Fitting a nanobody to a helix-turn-helix domain protein

This site posed a problem of mixed chemistry. The target, a helix-turn-helix domain protein, presented leucines and aromatic rings close to acids, lysines and the exposed backbone of a glycine-containing loop. A binder had to cover the greasy parts without stripping water from polar groups and leaving them unpaired.

Target sequence: MTNKEQFLFSALDLFKDMIKNGECSKQDINYFCDFSKRELDNRGASVGKKQWLTKEDASEMLGVSTSTFDRYVLKGGLPRGKKILGQKSLVWKREQVEQCKMLMLLKAK

Starting nanobody (VHH): QVQLQESGGGLVQPGGSLRLSCAASGTDSFLFFLGWYRQAPGKERELVASIDGDGSTRYAESVEGRFTISRDNVKNTLYLQMNSLKPEDTAMYYCRDYFTNSWGQGTQVTVSS

Numbering is sequential along each chain, with no antibody scheme applied. At each step a script made substitutions in the best design so far, called the reference. All structures and outcomes were computed predictions, and none came from an assay.

1. G53D in CDR2 and N101E in CDR3 gave a far looser predicted hold than the starting design, which remained the reference. Binder Gly53 had grazed the target's Lys75 to Gly77, while binder Asn101 had hydrogen-bonded to target Gln6 and Ser10. Glutamate cannot donate hydrogen bonds as an amide does, which may have mattered, but the variant had no reliable pose and the two effects could not be separated here.

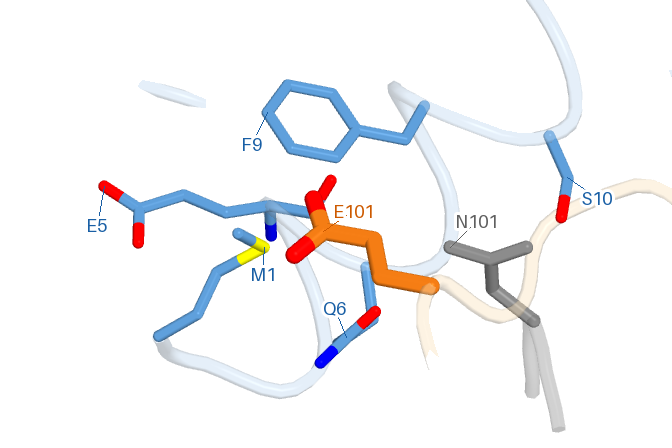
N101E laid onto the reference pose, with the old side chain gray, the new one orange and target residues, including Gln6, Phe9 and Ser10, blue. In every panel, a dashed line is a polar contact in that particular model; the text follows the consensus of the predictions, so the two can differ.

2. With G53D alone, affinity was expected to fall steeply, and the variant was dropped. It could not be placed with confidence, so this substitution was enough to do damage without N101E. Probably a carboxylate had neither room nor a suitable partner where glycine had lain against the target's loop.

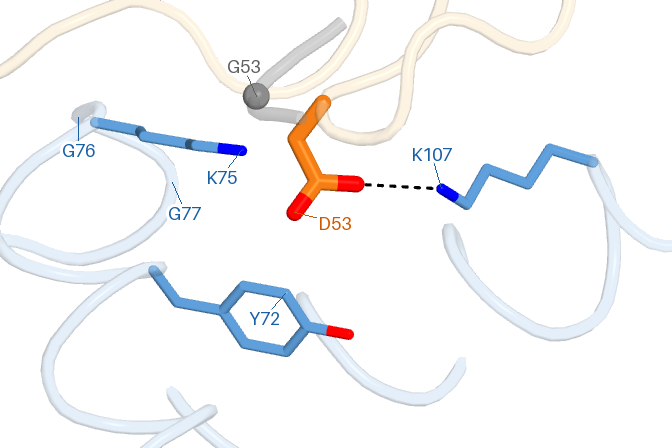
G53D beside target Tyr72, Lys75, Gly76 and Gly77.

3. R96N in CDR3 produced an interface predicted to be far worse than the reference's. Binder Arg96 had formed a salt bridge with Asp13 on a target helix. Asparagine is neutral and much shorter, so losing that pairing was the likely reason no dependable pose emerged.

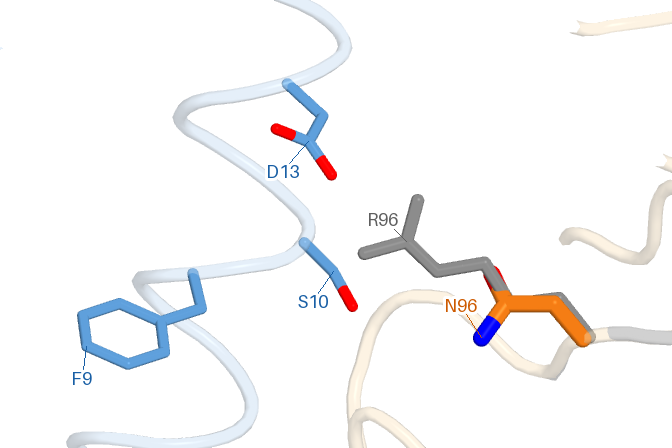
R96N overlaid on the reference pose near target Phe9, Ser10 and Asp13.

4. Swapped into the reference, R58Y and R96I severely impaired modelled binding. Binder Arg58 in CDR2 had hydrogen-bonded to the backbone of target Lys109, and the variant's own contacts were too uncertain to read. Removing the salt bridge to target Asp13 again could have accounted for the result, leaving the tyrosine's effect unknown.

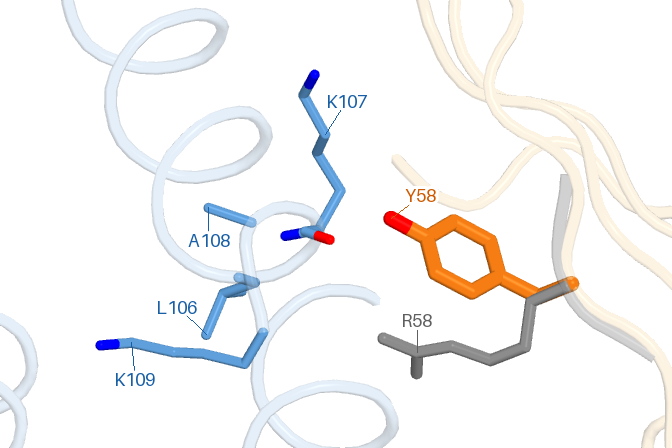
R58Y overlaid on the reference pose near target Leu106 to Lys109.

5. F99Y in CDR3 was predicted to bind better and became the reference. Binder Phe99 had rested against target Gln96, Gln99 and Leu103. Tyrosine kept that packing, reached target Phe7 and hydrogen-bonded to both glutamines. A ring with a polar tip apparently suited this partly polar patch better than a plain ring.

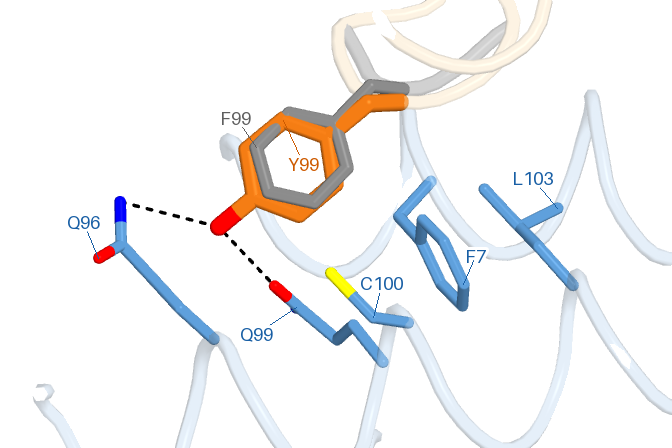
F99Y among target Phe7, Gln96, Gln99 and Leu103.

6. With D54F and G55D in CDR2, predicted engagement of the target strengthened, and both were carried forward. Binder Asp54, paired with target Lys107 in the starting model, lay against only target Tyr72 in the reference. Phenylalanine spread across target Val64, Thr68, Tyr72, Leu78 and Met104, while binder Asp55 made a salt bridge to target Lys75 where glycine had made no lasting contact. Binder Leu31 and Ser56 also gained hydrogen bonds to target Gly76 and Lys107 respectively, though some other contacts lapsed. Covering a hydrophobic patch and pairing a charge at its rim were both plausible gains, but this step did not separate them.

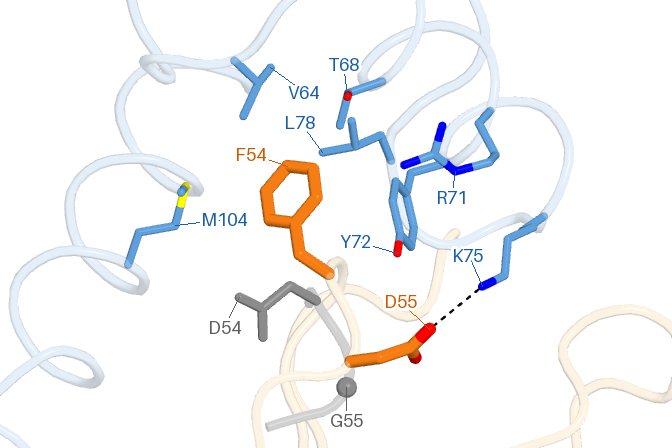
D54F and G55D with target Val64, Tyr72, Lys75, Leu78 and Met104.

7. Judged against the new reference, D55E with N101H had a much weaker computed grip. No trustworthy pose remained to show what became of the salt bridge to target Lys75 or the hydrogen bonds to target Gln6 and Ser10. Glutamate kept the charge but lengthened it, and histidine replaced a compact amide with a ring, so either could have spoiled the geometry.

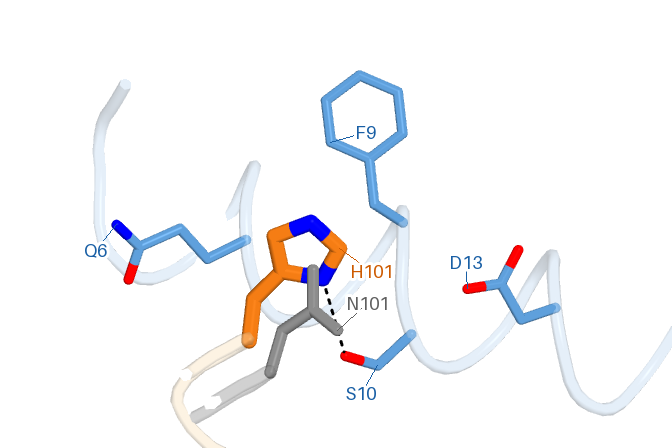
N101H near target Gln6, Phe9, Ser10 and Asp13.

8. Given F30L in CDR1 and Y99W, affinity was predicted to drop sharply. Binder Phe30 had covered target Gly77, Leu78, Pro79 and Cys100, whereas leucine stayed on the loop without reaching Cys100. Tryptophan shifted to target Pro79, Gln96 and Cys100, giving up the tyrosine's hydrogen bond to target Gln99. The backbone bond from binder Leu31 to target Gly76 also went. Either change in shape may have disturbed these neighbouring contacts.

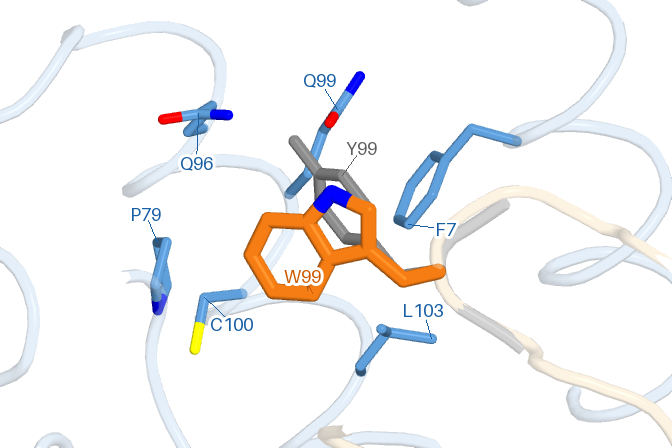
Y99W among target Phe7, Pro79, Gln96, Gln99 and Cys100.

9. F30H alone left the modelled interface far poorer than the reference's. Histidine lost the phenylalanine's packing and merely brushed target Arg80, while binder Phe32 lost contact with target Met104. The target loop seemed to need a hydrophobic face that the smaller, more polar ring did not supply.

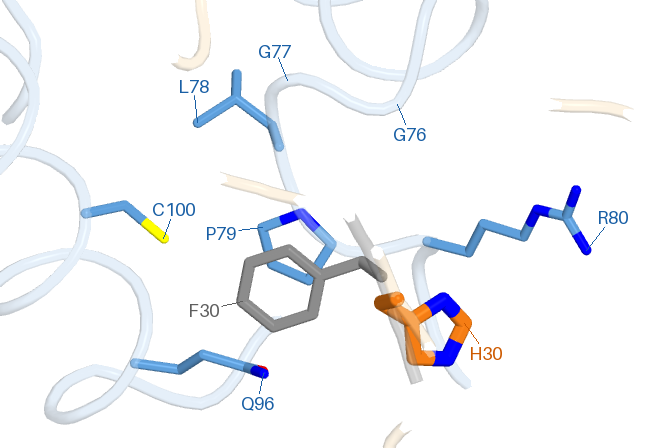
F30H beside the target stretch from Gly76 to Arg80.

10. Introduced together, R58K and Y99T boosted predicted binding and gave the next reference. Binder Arg58 had leaned on target Lys107, and lysine instead hydrogen-bonded to the backbone of target Lys109. Threonine only skimmed target Phe7, Gln99 and Leu103, where tyrosine had packed, while binder framework residue Asn73 gained a hydrogen bond to target Gly76. These contacts did not clearly explain the gain, but they showed that a ring at binder position 99 was dispensable in this combination.

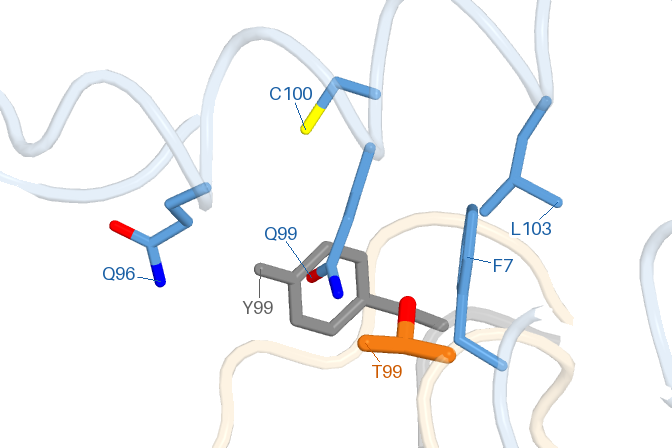
Y99T near target Phe7, Gln99 and Leu103.

11. F30L, now on its own, came out far worse in the prediction. Binder Phe30 had lain along target Gly76 through Pro79, but leucine held only Pro79. Taken with the histidine result, this suggested that the loop needed a side chain that was broad and flat as well as hydrophobic.

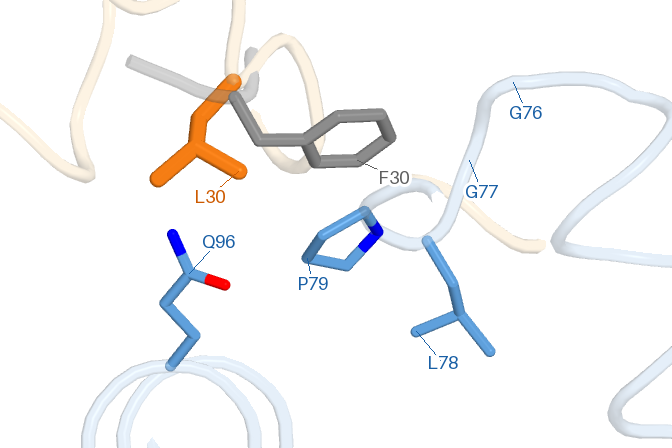
F30L against target Gly76, Gly77, Leu78 and Pro79.

12. With F32W and D52Y, computed engagement waned drastically and no convincing pose was found. Binder Phe32 had nestled among target Leu78, Cys100, Leu103 and Met104, with binder Asp52 against target Lys107. Both substitutions added bulk and one removed an acid beside a lysine, so crowding or lost charge attraction could have been responsible.

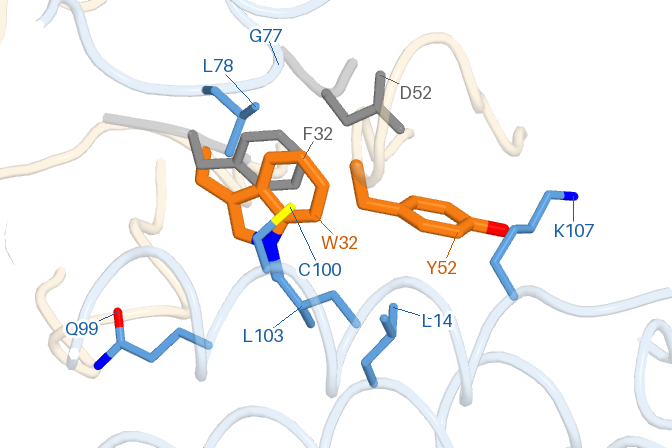
F32W and D52Y with target Leu78, Cys100, Leu103 and Lys107.

13. S50T with T100R gave a predicted hold neither firmer nor looser than that of the reference, which was retained. Before and after, binder position 50 only grazed target Lys107, and binder position 100 only grazed target Gln6. Contacts elsewhere came and went, but both positions seemed too peripheral for these substitutions to matter much.

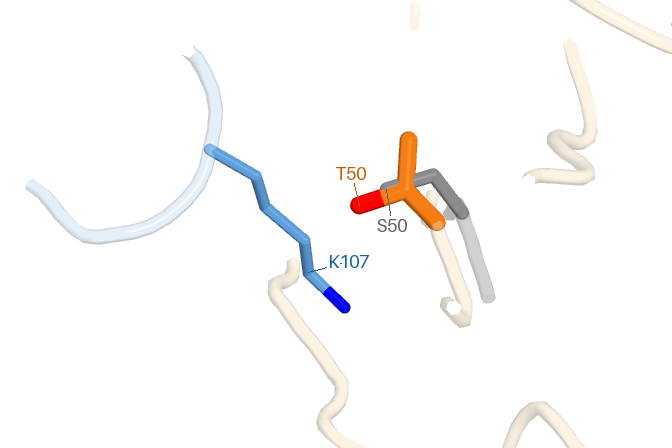
S50T beside target Lys107.

14. For F54W with Y98S, the expectation was a large loss of affinity. Binder Phe54 had occupied the patch around target Val64 and Tyr72, and binder Tyr98 had packed against target Ser10, Leu14 and Leu103. Tryptophan may have been too large for the first site or serine too small for the second, but the variant could not be placed well enough to tell.

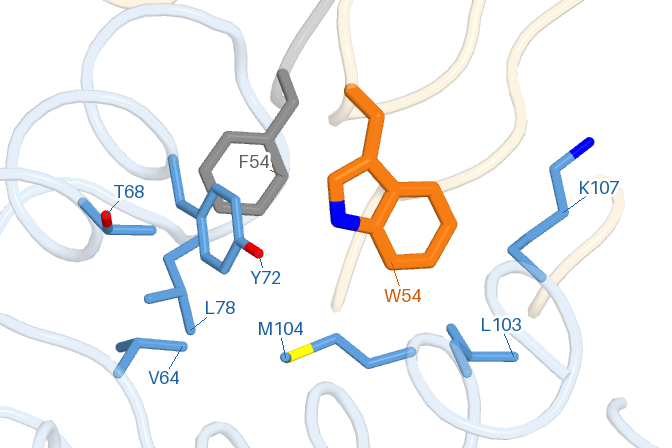
F54W among target Val64, Thr68, Tyr72, Leu78 and Met104.

15. Y98F yielded a better predicted interface and became the reference. Phenylalanine kept the packing against target Ser10, Leu14 and Leu103, along with the backbone hydrogen bond to Ser10. Elsewhere, binder Asp52 gained a salt bridge to target Lys107, and binder Asn101 a hydrogen bond to target Ser10. The local contacts did not explain the gain, though removing a hydroxyl beside leucines may have made the ring cheaper to bury.

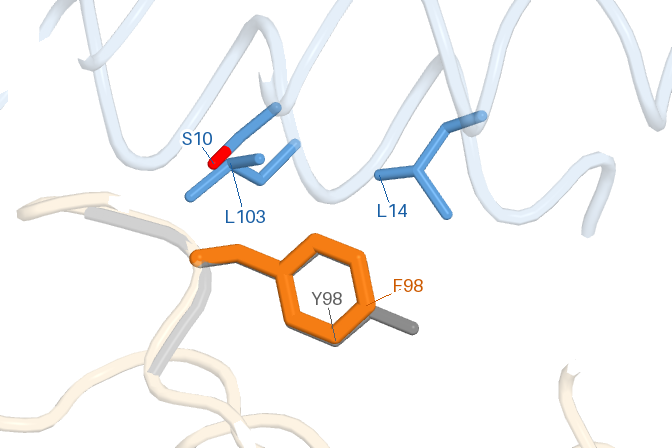
Y98F with target Ser10, Leu14 and Leu103.

16. Placed in that reference, D55M left modelled binding about the same and was not kept. Methionine gave up the salt bridge to target Lys75 and found no steady contact. That bridge therefore seemed to contribute little, as is common for exposed ion pairs, hinting that binder Phe54 had mattered more in step 6.

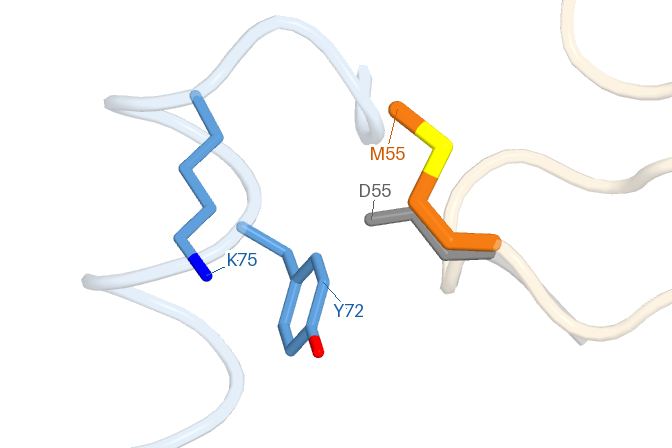
D55M near target Tyr72 and Lys75.

17. R96F was computed to be far worse. Binder Arg96 had packed against target Ser10 and Asp13 while pairing with the aspartate's charge, and phenylalanine left no credible pose. Like asparagine and isoleucine before it, the ring lacked a positive charge, which suggested that this salt bridge was important.

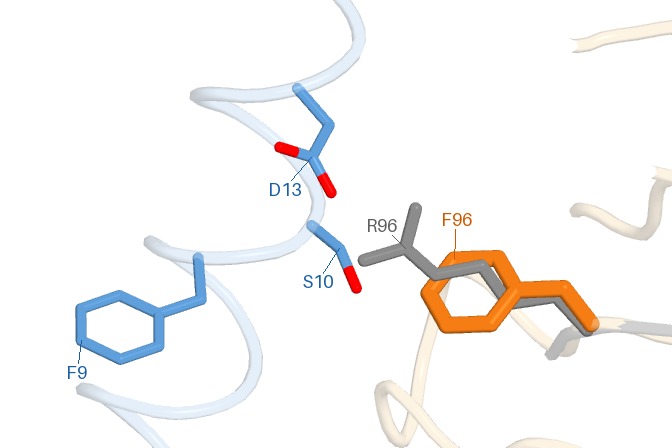
R96F overlaid on the reference pose near target Phe9, Ser10 and Asp13.

18. With F30I and S50K, predicted engagement fell away badly and the pose became uncertain. Isoleucine removed the flat ring from target Gly76 to Pro79, echoing the earlier losses at binder position 30. Lysine may also have been repelled by target Lys107, which binder Ser50 had only brushed, so the blame could not be assigned.

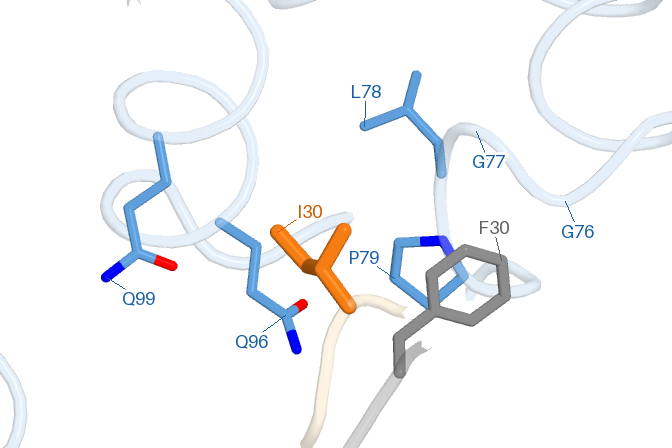
F30I beside target Gly76 to Pro79, Gln96 and Gln99.

The best design overall came from step 15. It carried D54F, G55D, R58K, Y98F and F99T relative to the start and was predicted to bind far better, with a confidently modelled interface.

Final sequence: QVQLQESGGGLVQPGGSLRLSCAASGTDSFLFFLGWYRQAPGKERELVASIDGFDSTKYAESVEGRFTISRDNVKNTLYLQMNSLKPEDTAMYYCRDFTTNSWGQGTQVTVSS

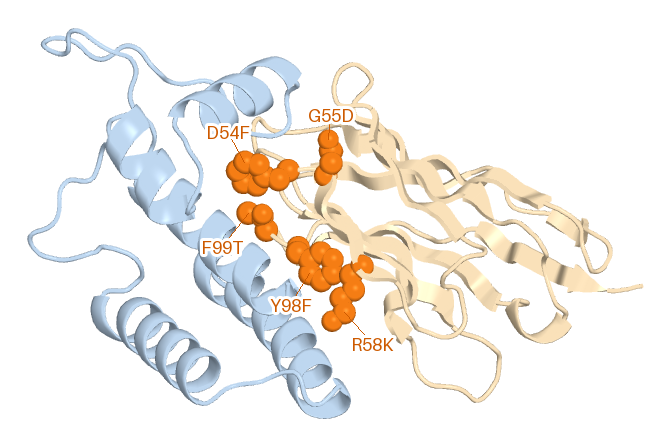
The final complex, with the target pale blue, the binder pale orange and side chains that differ from the start as orange spheres.

For this target, the predictions favored a binder with a core of phenylalanines. Binder Phe30 lay along the target's Gly76 to Pro79 loop, binder Phe32 and Phe54 covered the surface around target Leu78 and Met104, and binder Phe33 and Phe98 met target Leu14 and Leu103. Beside that core they favored arginine at binder position 96 for target Asp13. Binder Asn101, facing target Gln6 and Ser10, and binder Asp52, facing target Lys107, also looked worth keeping, although each was changed only alongside another substitution.

The rim allowed more freedom. Binder position 55 did not need its charge, and threonine at binder position 99 was favored together with binder Lys58, which ended up paired with target Glu23. The predictions argued most directly against leucine or histidine at binder position 30, aspartate in place of binder Gly53, and neutral replacements for binder Arg96. On the weaker evidence of paired substitutions, they also discouraged tryptophan at binder positions 32 and 54 and the loss of the ring at 98.